User: What surface does this minibinder cover? Its target is an SCP domain-containing protein from Pentapetalae, possibly a single domain of it.

Target sequence: MVWDANVAAYAQNYANERRGDCNLVHSSGGPYGENLAKGSGDFTGTAAVNSWVGEKASYDHNSNTCAQGAVCGHYTQVVWRNSVKLGCARVQCTNNGWWFVICSYSPRGNYVGQSPY

Starting binder sequence: SKKRRIYERERKEANRLFKKYWPKIENEEAQAAAGAILLYAYAEFMDDPEIAEEYYEIMKAEAKKHPNSKAFREMMEIAEEAMEEARAANQ

The predicted pose of the binder on its target:
């Protein structure tokens, strides 16, 4: 996986689109996988990454399952072997002053029934 | 554990592109987030522990240029934890 300027430009443009409402809504019909996060205060891009990879604690690779009631989709996208391009953006939202963080992945991961590795 | 096949040529190209582009990302927050993701993914798979160690050292050198950055400090915390786990599992 490597940084890609086109994926990053997409992520930046989408983050700018969300500044007005700060809603964790995935881009419609986009070609990329997406991890989203938001937070108040000094919520950093790396704080978002820490939250996403922290889902590993709920993930069982042998069965490719997530613990009941948990979410693992951010972690599985981070480690999705076939996703080879990455781009990220962070913007401050105009509606509430929170920070919105997006990382976009190409090709997208998290296909139903497939293991990330 | 069972590992996916390693594409050595693609791995070497990915390493070359990381060294070329990651240090030049102008947005500090994006650079730190990307660094954490990239290292975590390589360390998690242990498909290429030599590349993971190299990324770690490059990221560490870049973080020294930003001693007051919360983003880079947190990037290094993620990286150090991922490398510790990977090294223990690989021994």
């Amino acid at each position: 996986m490597v940084w890609d300027a086109n994926v990053a430009a997409y992520a930046q443009n989408y983050a700018n689109e969300r500044r007005g409402d700060c809603n964790l809504v995935h881009s419609s019909g986009g070609p990329y996988g997406e991890n989203l996060a938001k937070g108040s205060g000094d919520f950093t891009g790396t704080a978002a990454v820490n939250s996403w990879v922290g889902e590993k604690a709920s993930y069982d690779h042998n069965s490719n399952t997530c613990a009941q009631g948990a979410v693992c989709g951010h972690y599985t996208q981070v480690v999705w072997r076939n996703s080879v391009k990455l781009g990220c953006a962070r913007v401050q939202c105009t509606n509430n002053g929170w920070w919105f963080v997006i990382c976009s992945y190409s090709p997208r991961g998290n296909y139903v029934g497939q293991s990330p590795y | 554990s069972k590992k996916r096949r390693i594409y050595e040529r693609e791995r070497k190209e990915a390493n070359r592109l990381f060294k070329k582009y990651w240090p030049k990302i102008e947005n500090e927050e994006a650079q730190a987030a990307a660094g954490a993701i990239l290292l975590y993914a390589y360390a998690e798979f242990m498909d290429d522990p030599e590349i993971a160690e190299e990324y770690y050292e490059i990221m560490k050198a870049e973080a020294k240029k930003h001693p007051n950055s919360k983003a880079f400090r947190e990037m290094m915390e993620i990286a150090e934890e991922a490398m510790e786990e990977a090294r223990a599992a690989n021994q």

Reply: It covers a patch built from the target's helices, strands and loops. Target Trp3, Val49, Val53, Val79 and Leu86 offer nonpolar surface, while Thr44, Thr46, Lys56, Arg81 and Arg90 offer polar groups. The binder meets them mainly with its second and fourth helices. All structures and binding outcomes here are computed predictions, with nothing measured in an assay.

User: Each step alters the incumbent, the best design so far. What does E44W, in helix 2, do?

Reply: It is predicted to weaken binding. Binder Glu44 forms a salt bridge with target Lys56, hydrogen-bonds to Tyr75 and touches Val79. Tryptophan keeps the Tyr75 bond and reaches Tyr117, but gives up the Val79 contact and the salt bridge. Pairing with the lysine's charge probably matters more than added bulk. Glu44 stays.

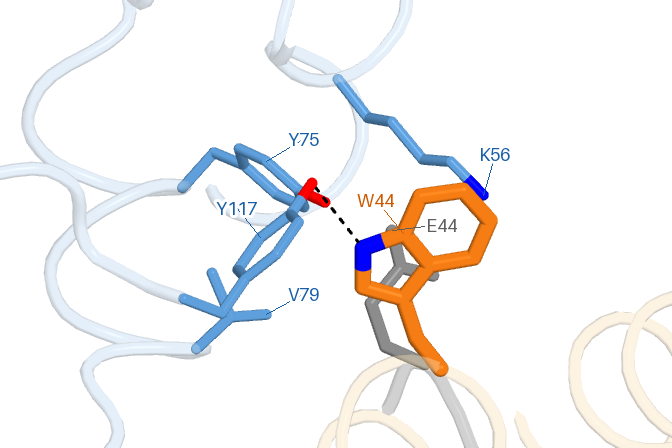
E44W is shown with target Lys56, Tyr75, Val79 and Tyr117, the old side chain in gray, the new one in orange and target residues in blue. Throughout, dashed lines are the polar contacts of just the one model drawn; only those that persist from model to model count as bonds in the text.

User: And F45L, next door?

Reply: This replacement is predicted to be advantageous and enters the incumbent. Binder Phe45 rests against target Val79, Arg81 and Tyr117, and leucine keeps only the latter two. A smaller side chain may fit more comfortably, though the contacts alone don't explain the gain.

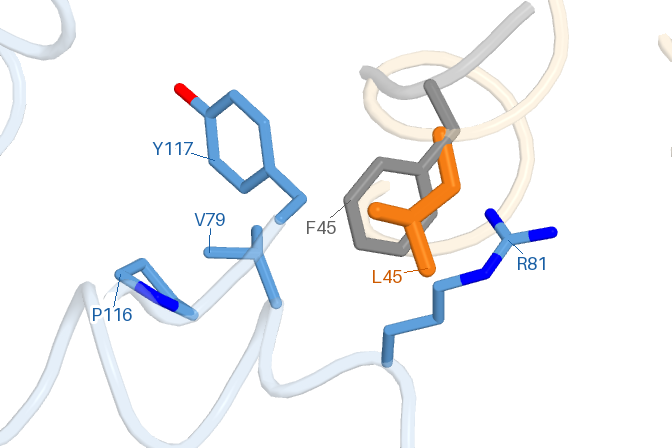
F45L is shown with target Val79, Arg81, Pro116 and Tyr117.

User: How do L17Y and A71N fare together?

Reply: The pair is predicted to be damaging and is dropped. In helix 1, tyrosine touches target Val2 just as leucine does. In helix 4, binder Ala71 sits against target Thr44 and hydrogen-bonds through its backbone to Thr46, whereas asparagine only grazes them. A small residue may allow a closer approach, but neither replacement is tested alone.

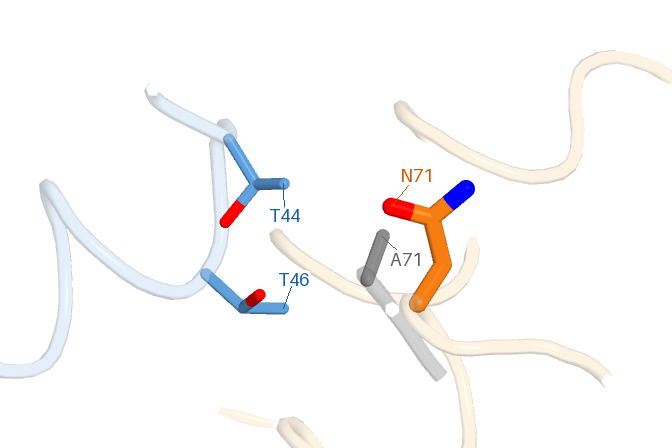
A71N is shown with target Thr44 and Thr46.

User: What about Y7Q, L17F and A32W?

Reply: They are predicted to weaken binding severely, so the incumbent stands. Beforehand, binder Tyr7 touches target Arg81, Leu17 touches Val2, and Ala32 lies just at the edge of Thr46. The variant has no reliable placement on the target, leaving no new contacts to interpret. Tryptophan might crowd the interface, but that is conjecture.

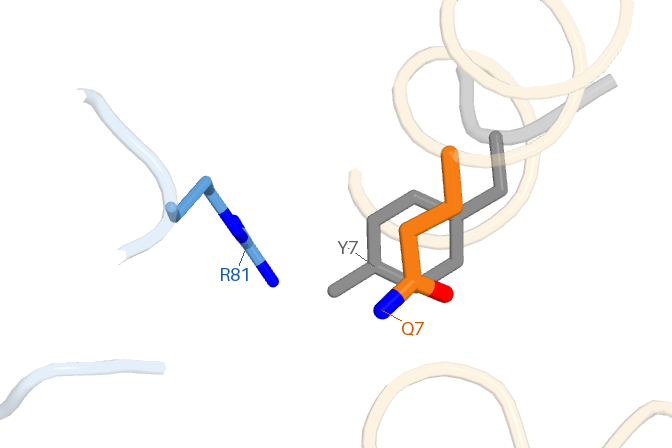
Y7Q is shown with target Arg81.

User: What happens with I6D and K70T?

Reply: Predicted binding weakens, and neither is kept. Binder position 6, in a loop, has no lasting target contact either way. Lys70, in helix 4, bonds to the backbone of target Asp42 and touches Thr44. Threonine does neither, and neighbouring Ala71 also loses its hold on Thr44 and Thr46. That wider loosening could explain the result, although the new aspartate may contribute.

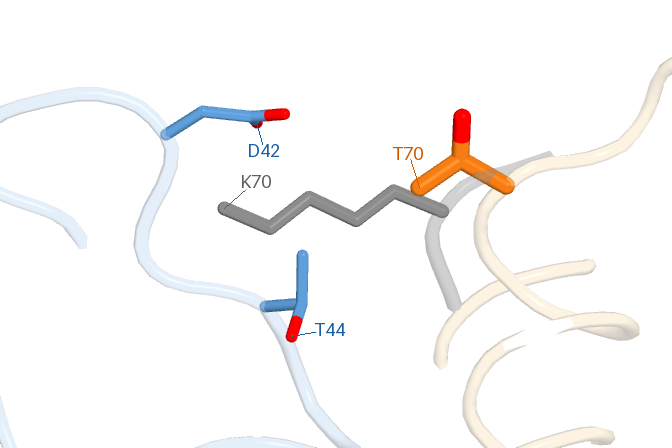
K70T is shown with target Asp42 and Thr44.

User: Suppose a step combines I6Y, L17M and L45S.

Reply: The combination is predicted to be tolerated, with no clear gain, so the incumbent remains. Binder Tyr6 makes no steady contact, and Met17 still touches target Val2. Ser45 gives up target Arg81 but keeps Tyr117 and adds contact with Val79, including a backbone hydrogen bond. That bond may offset the lost nonpolar surface.

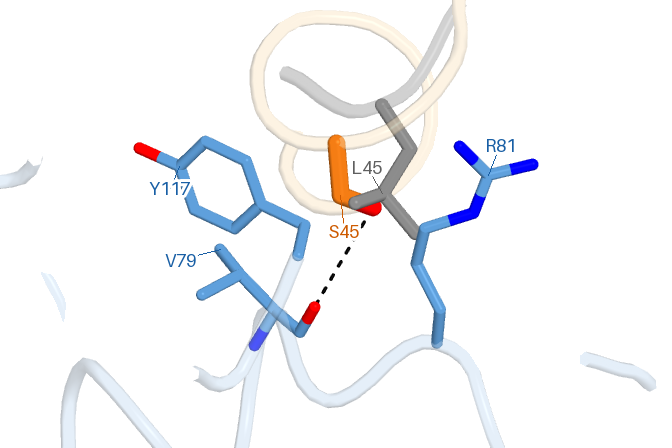
L45S is shown with target Val79, Arg81 and Tyr117.

User: What do A34V and E44L do in helix 2?

Reply: They are predicted to be highly damaging and are discarded. Binder Ala34 lies against target Trp3, and Glu44 bonds to Lys56 and Tyr75. The variant yields no trustworthy bound arrangement. Leucine cannot make those polar bonds, and branched valine may crowd the tryptophan, so either could be responsible.

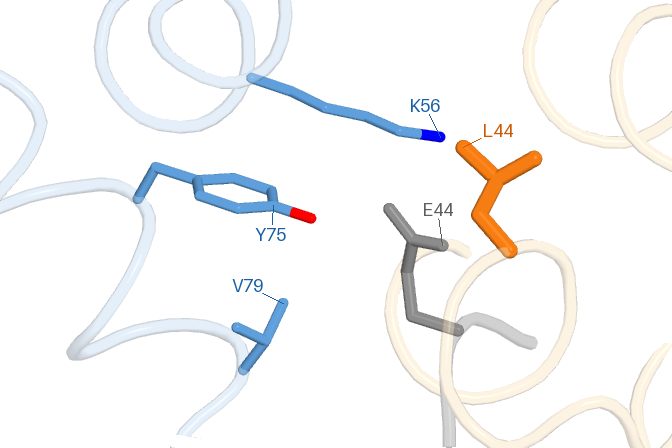
E44L is shown with target Lys56, Tyr75 and Val79.

User: And L17Q with E74A?

Reply: A large weakening of binding is predicted, and the incumbent is unchanged. Binder Gln17 still touches target Val2. Glu74, in helix 4, hydrogen-bonds to target Thr44 and Thr46, while alanine merely rests against Thr46. The binder also loses links to target Arg90, Val49 and Asp42. The glutamate plausibly anchors this region, though the step doesn't isolate it.

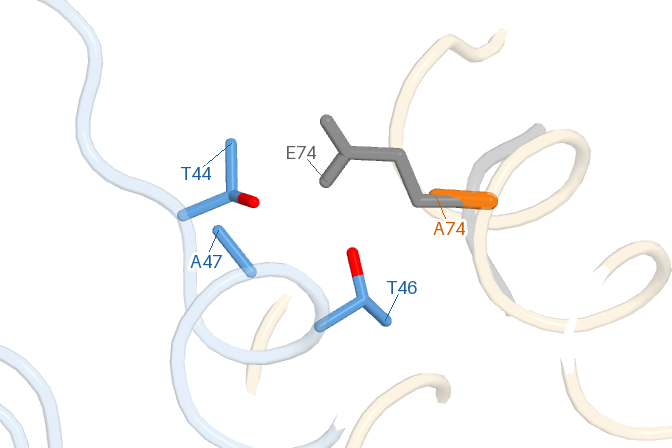
E74A is shown with target Thr44, Thr46 and Ala47.

User: What about E29Q alone, in helix 2?

Reply: It is predicted to strengthen binding and is carried forward. Like the glutamate, binder Gln29 touches target Thr44 and Arg90 and hydrogen-bonds to the Gly45 backbone, but the salt bridge with Arg90 disappears. The contacts don't account for the improvement. Perhaps a neutral amide costs less to withdraw from water.

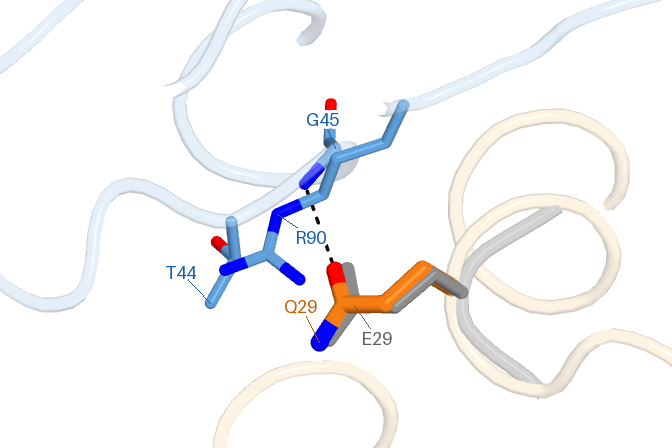
E29Q is shown with target Thr44, Gly45 and Arg90.

User: How does a step with Y7E and A14E turn out?

Reply: The pair is predicted to be advantageous, and both join the incumbent. Binder loop position 7 loses its contact with target Arg81. In helix 1, Ala14 hardly reaches target Met1, whereas the longer glutamate hydrogen-bonds to its backbone. That bond is a plausible source of the gain, but the credit cannot be divided.

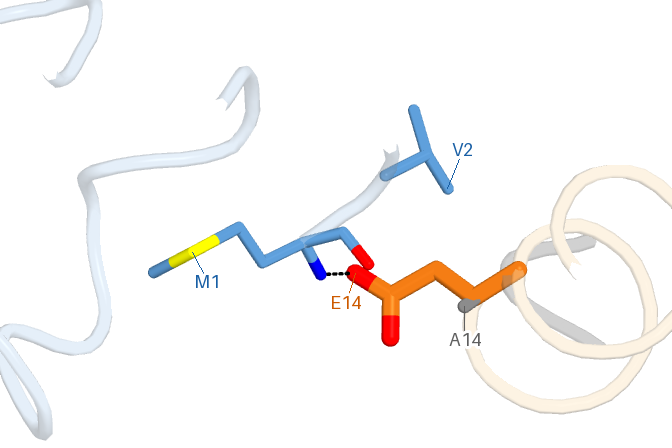
A14E is shown with target Met1 and Val2.

User: What follows from Y40F, A41R and M46G?

Reply: Together they are predicted to strengthen binding, and all three are adopted. In helix 2, binder Ala41 touches only target Val78. Arginine lies against Met1 and bonds to the backbones of Val78, Trp80, Arg81 and Ser83, a good use of a group that donates several hydrogen bonds. Binder Phe40 keeps the tyrosine's contacts with target Val53, Tyr75 and Val79 and adds Val78.

Binder loop position 46 has no stable contact before or after, but adjacent Asp47 gains a salt bridge with target Arg81. The arginine's network is an appealing explanation, though glycine may help by letting the loop bend.

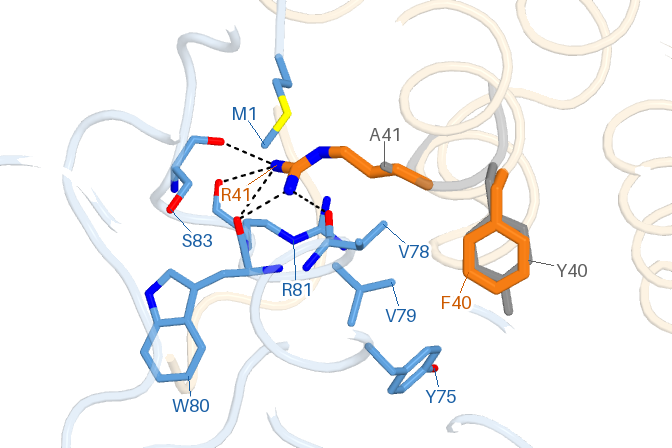
Y40F and A41R are shown with target Met1, Tyr75, Val78, Val79, Trp80, Arg81 and Ser83.

User: What about A30G and I37K, both in helix 2?

Reply: These are predicted to be severely damaging and are rejected. Binder Ala30 rests on target Trp3, which glycine only brushes. Ile37 nestles against target Val49, Leu86 and Cys103, while lysine turns toward Met1, Val78 and Val79 and bonds to the Trp80 and Ser83 backbones. The binder shifts, and its Glu14 and Gln29 lose their hydrogen bonds. A charge probably suits the nonpolar patch poorly, and glycine may also loosen the helix.

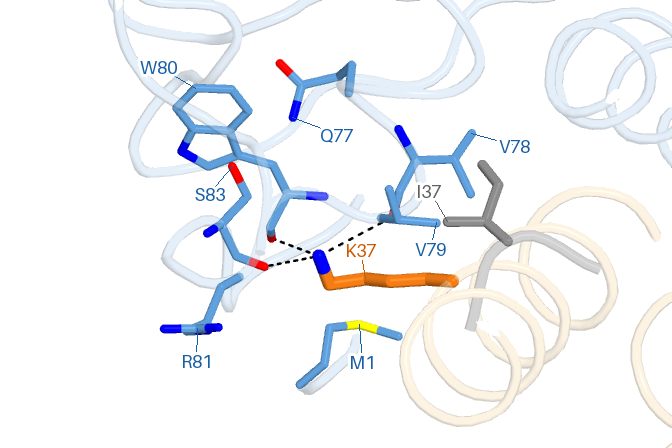
I37K is shown with target Met1, Gln77, Val78, Val79, Trp80, Arg81 and Ser83, the old binder laid onto the new pose.

User: What does K70P do?

Reply: It is predicted to be tolerated, without displacing the incumbent. Binder Lys70 bonds to target Asp42 and touches Thr44, while proline makes only glancing contact there. The lysine's contacts therefore seem dispensable. The earlier setback with I6D and K70T more likely reflects the disturbed Ala71 contacts or the aspartate.

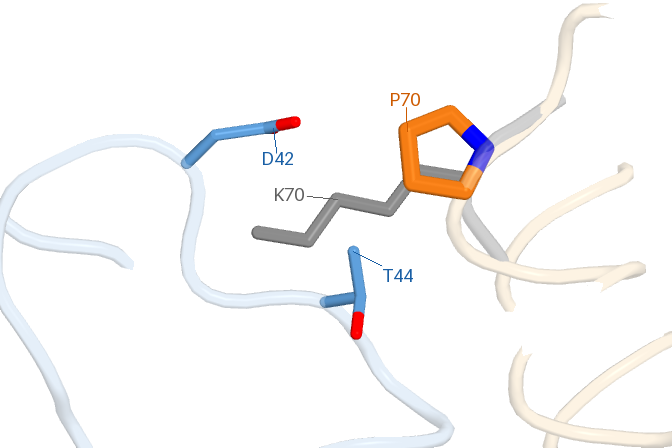
K70P is shown with target Asp42 and Thr44.

User: And A32M with E74L?

Reply: The predictions show much weaker binding, so neither is retained. Binder Met32, like alanine, scarcely meets target Thr46. Leu74 touches target Ala47 but forfeits the glutamate's bonds to Thr44 and Thr46. Both variants lacking Glu74 fare badly, which suggests these threonines need a hydrogen-bonding partner, although each variant carries another replacement.

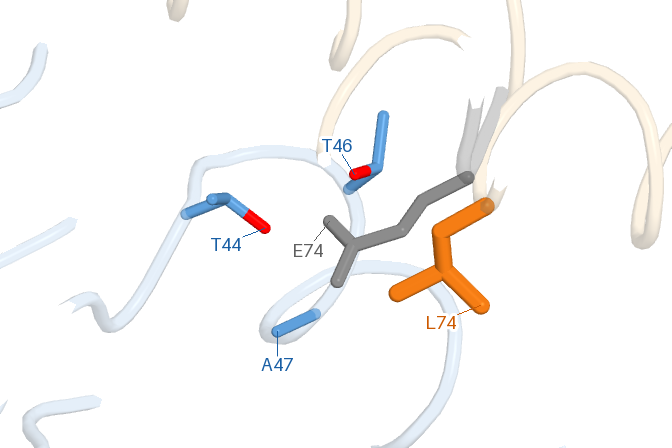
E74L is shown with target Thr44, Thr46 and Ala47.

User: Does S1G, at the binder's N-terminus, matter?

Reply: It is predicted to be neutral, and serine stays. Neither residue has a persistent target contact. Binder Phe40 loses its contact with target Val79, with little apparent consequence.

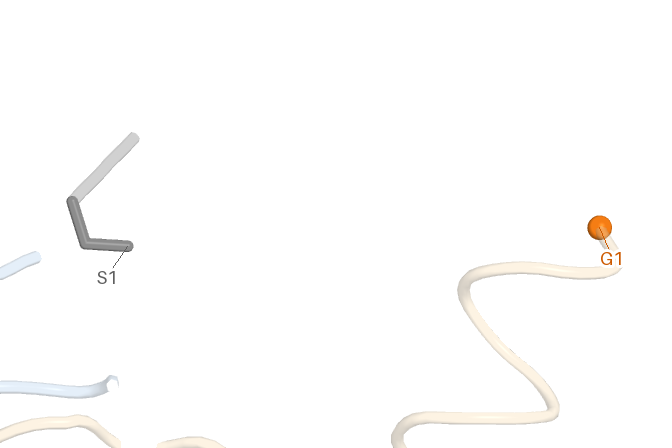
S1G is shown with the old binder laid onto the new pose and no target residue near enough to draw.

User: What if F40Y restores the tyrosine?

Reply: Predicted binding is about the same, so the incumbent keeps phenylalanine. Binder Tyr40 loses target Val78 but retains Val53, Tyr75 and Val79. Either ring seems to serve, suggesting that the earlier three-part gain comes from A41R, M46G or both.

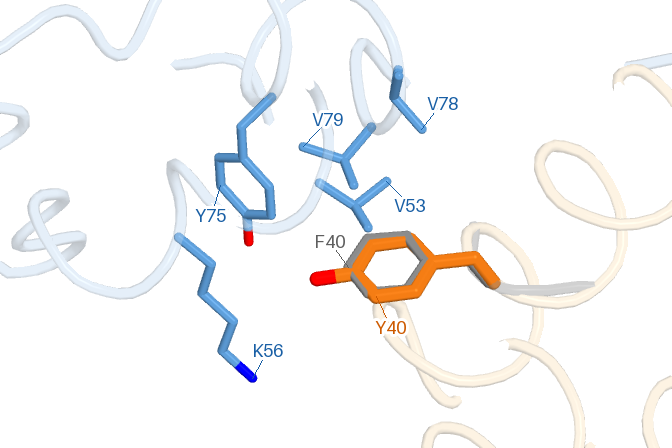
F40Y is shown with target Val53, Lys56, Tyr75, Val78 and Val79.

User: How about E85Q, in helix 4?

Reply: This replacement is predicted to be tolerated but brings no advantage, and it is not adopted. Binder Glu85's salt bridge with target Lys56 becomes a hydrogen bond. A neutral partner appears sufficient here, perhaps because binder Glu44 still pairs with that lysine.

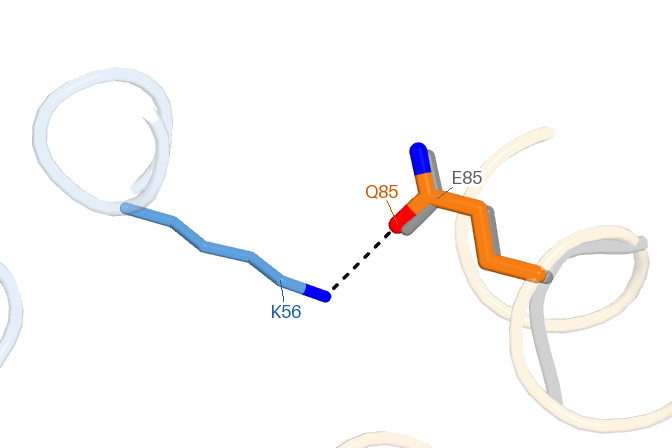
E85Q is shown with target Lys56.

User: Which design is best overall?

Reply: The incumbent carrying Y7E, A14E, E29Q, Y40F, A41R, F45L and M46G. It is predicted to bind far better than the starting design, with a confidently modelled interface.

Final binder sequence: SKKRRIEERERKEENRLFKKYWPKIENEQAQAAAGAILLFRYAELGDDPEIAEEYYEIMKAEAKKHPNSKAFREMMEIAEEAMEEARAANQ

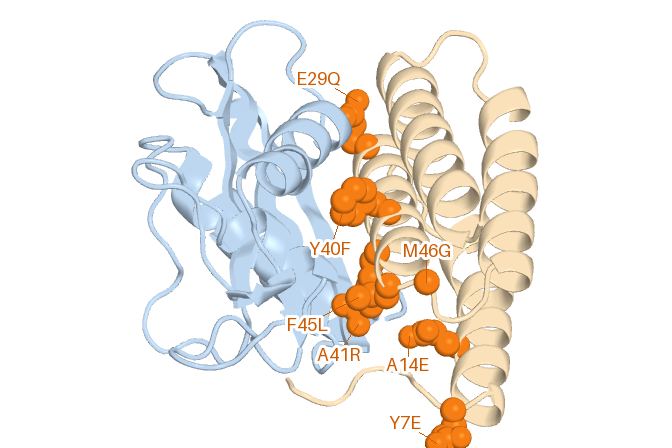
The whole final complex is shown with the target in pale blue, the binder in pale orange and side chains that differ from the start as orange spheres.

User: What does this target want from a binder?

Reply: The predictions favor a nonpolar centre on helix 2: isoleucine at binder position 37 against target Val49, Leu86 and Cys103, an aromatic ring at 40 against Val53 and Tyr75, and alanines at 30 and 34 beside Trp3. At 45, leucine is preferred to phenylalanine, and serine appears acceptable.

Around that centre, they favor well-placed polar groups. Binder Glu44 serves target Lys56 and Tyr75, Glu74 serves Thr44 and Thr46 with small Ala71 nearby, and neutral Gln29 serves the Gly45 backbone. Binder Arg41 and Glu14 add bonds to the target's backbone, though each arrives with other replacements. Binder positions 1, 70 and 85 allow some freedom.

The predictions argue against nonpolar replacements at 44 or 74, a charge at 37 and extra bulk at 34 or 71, although most of that evidence comes from combined changes.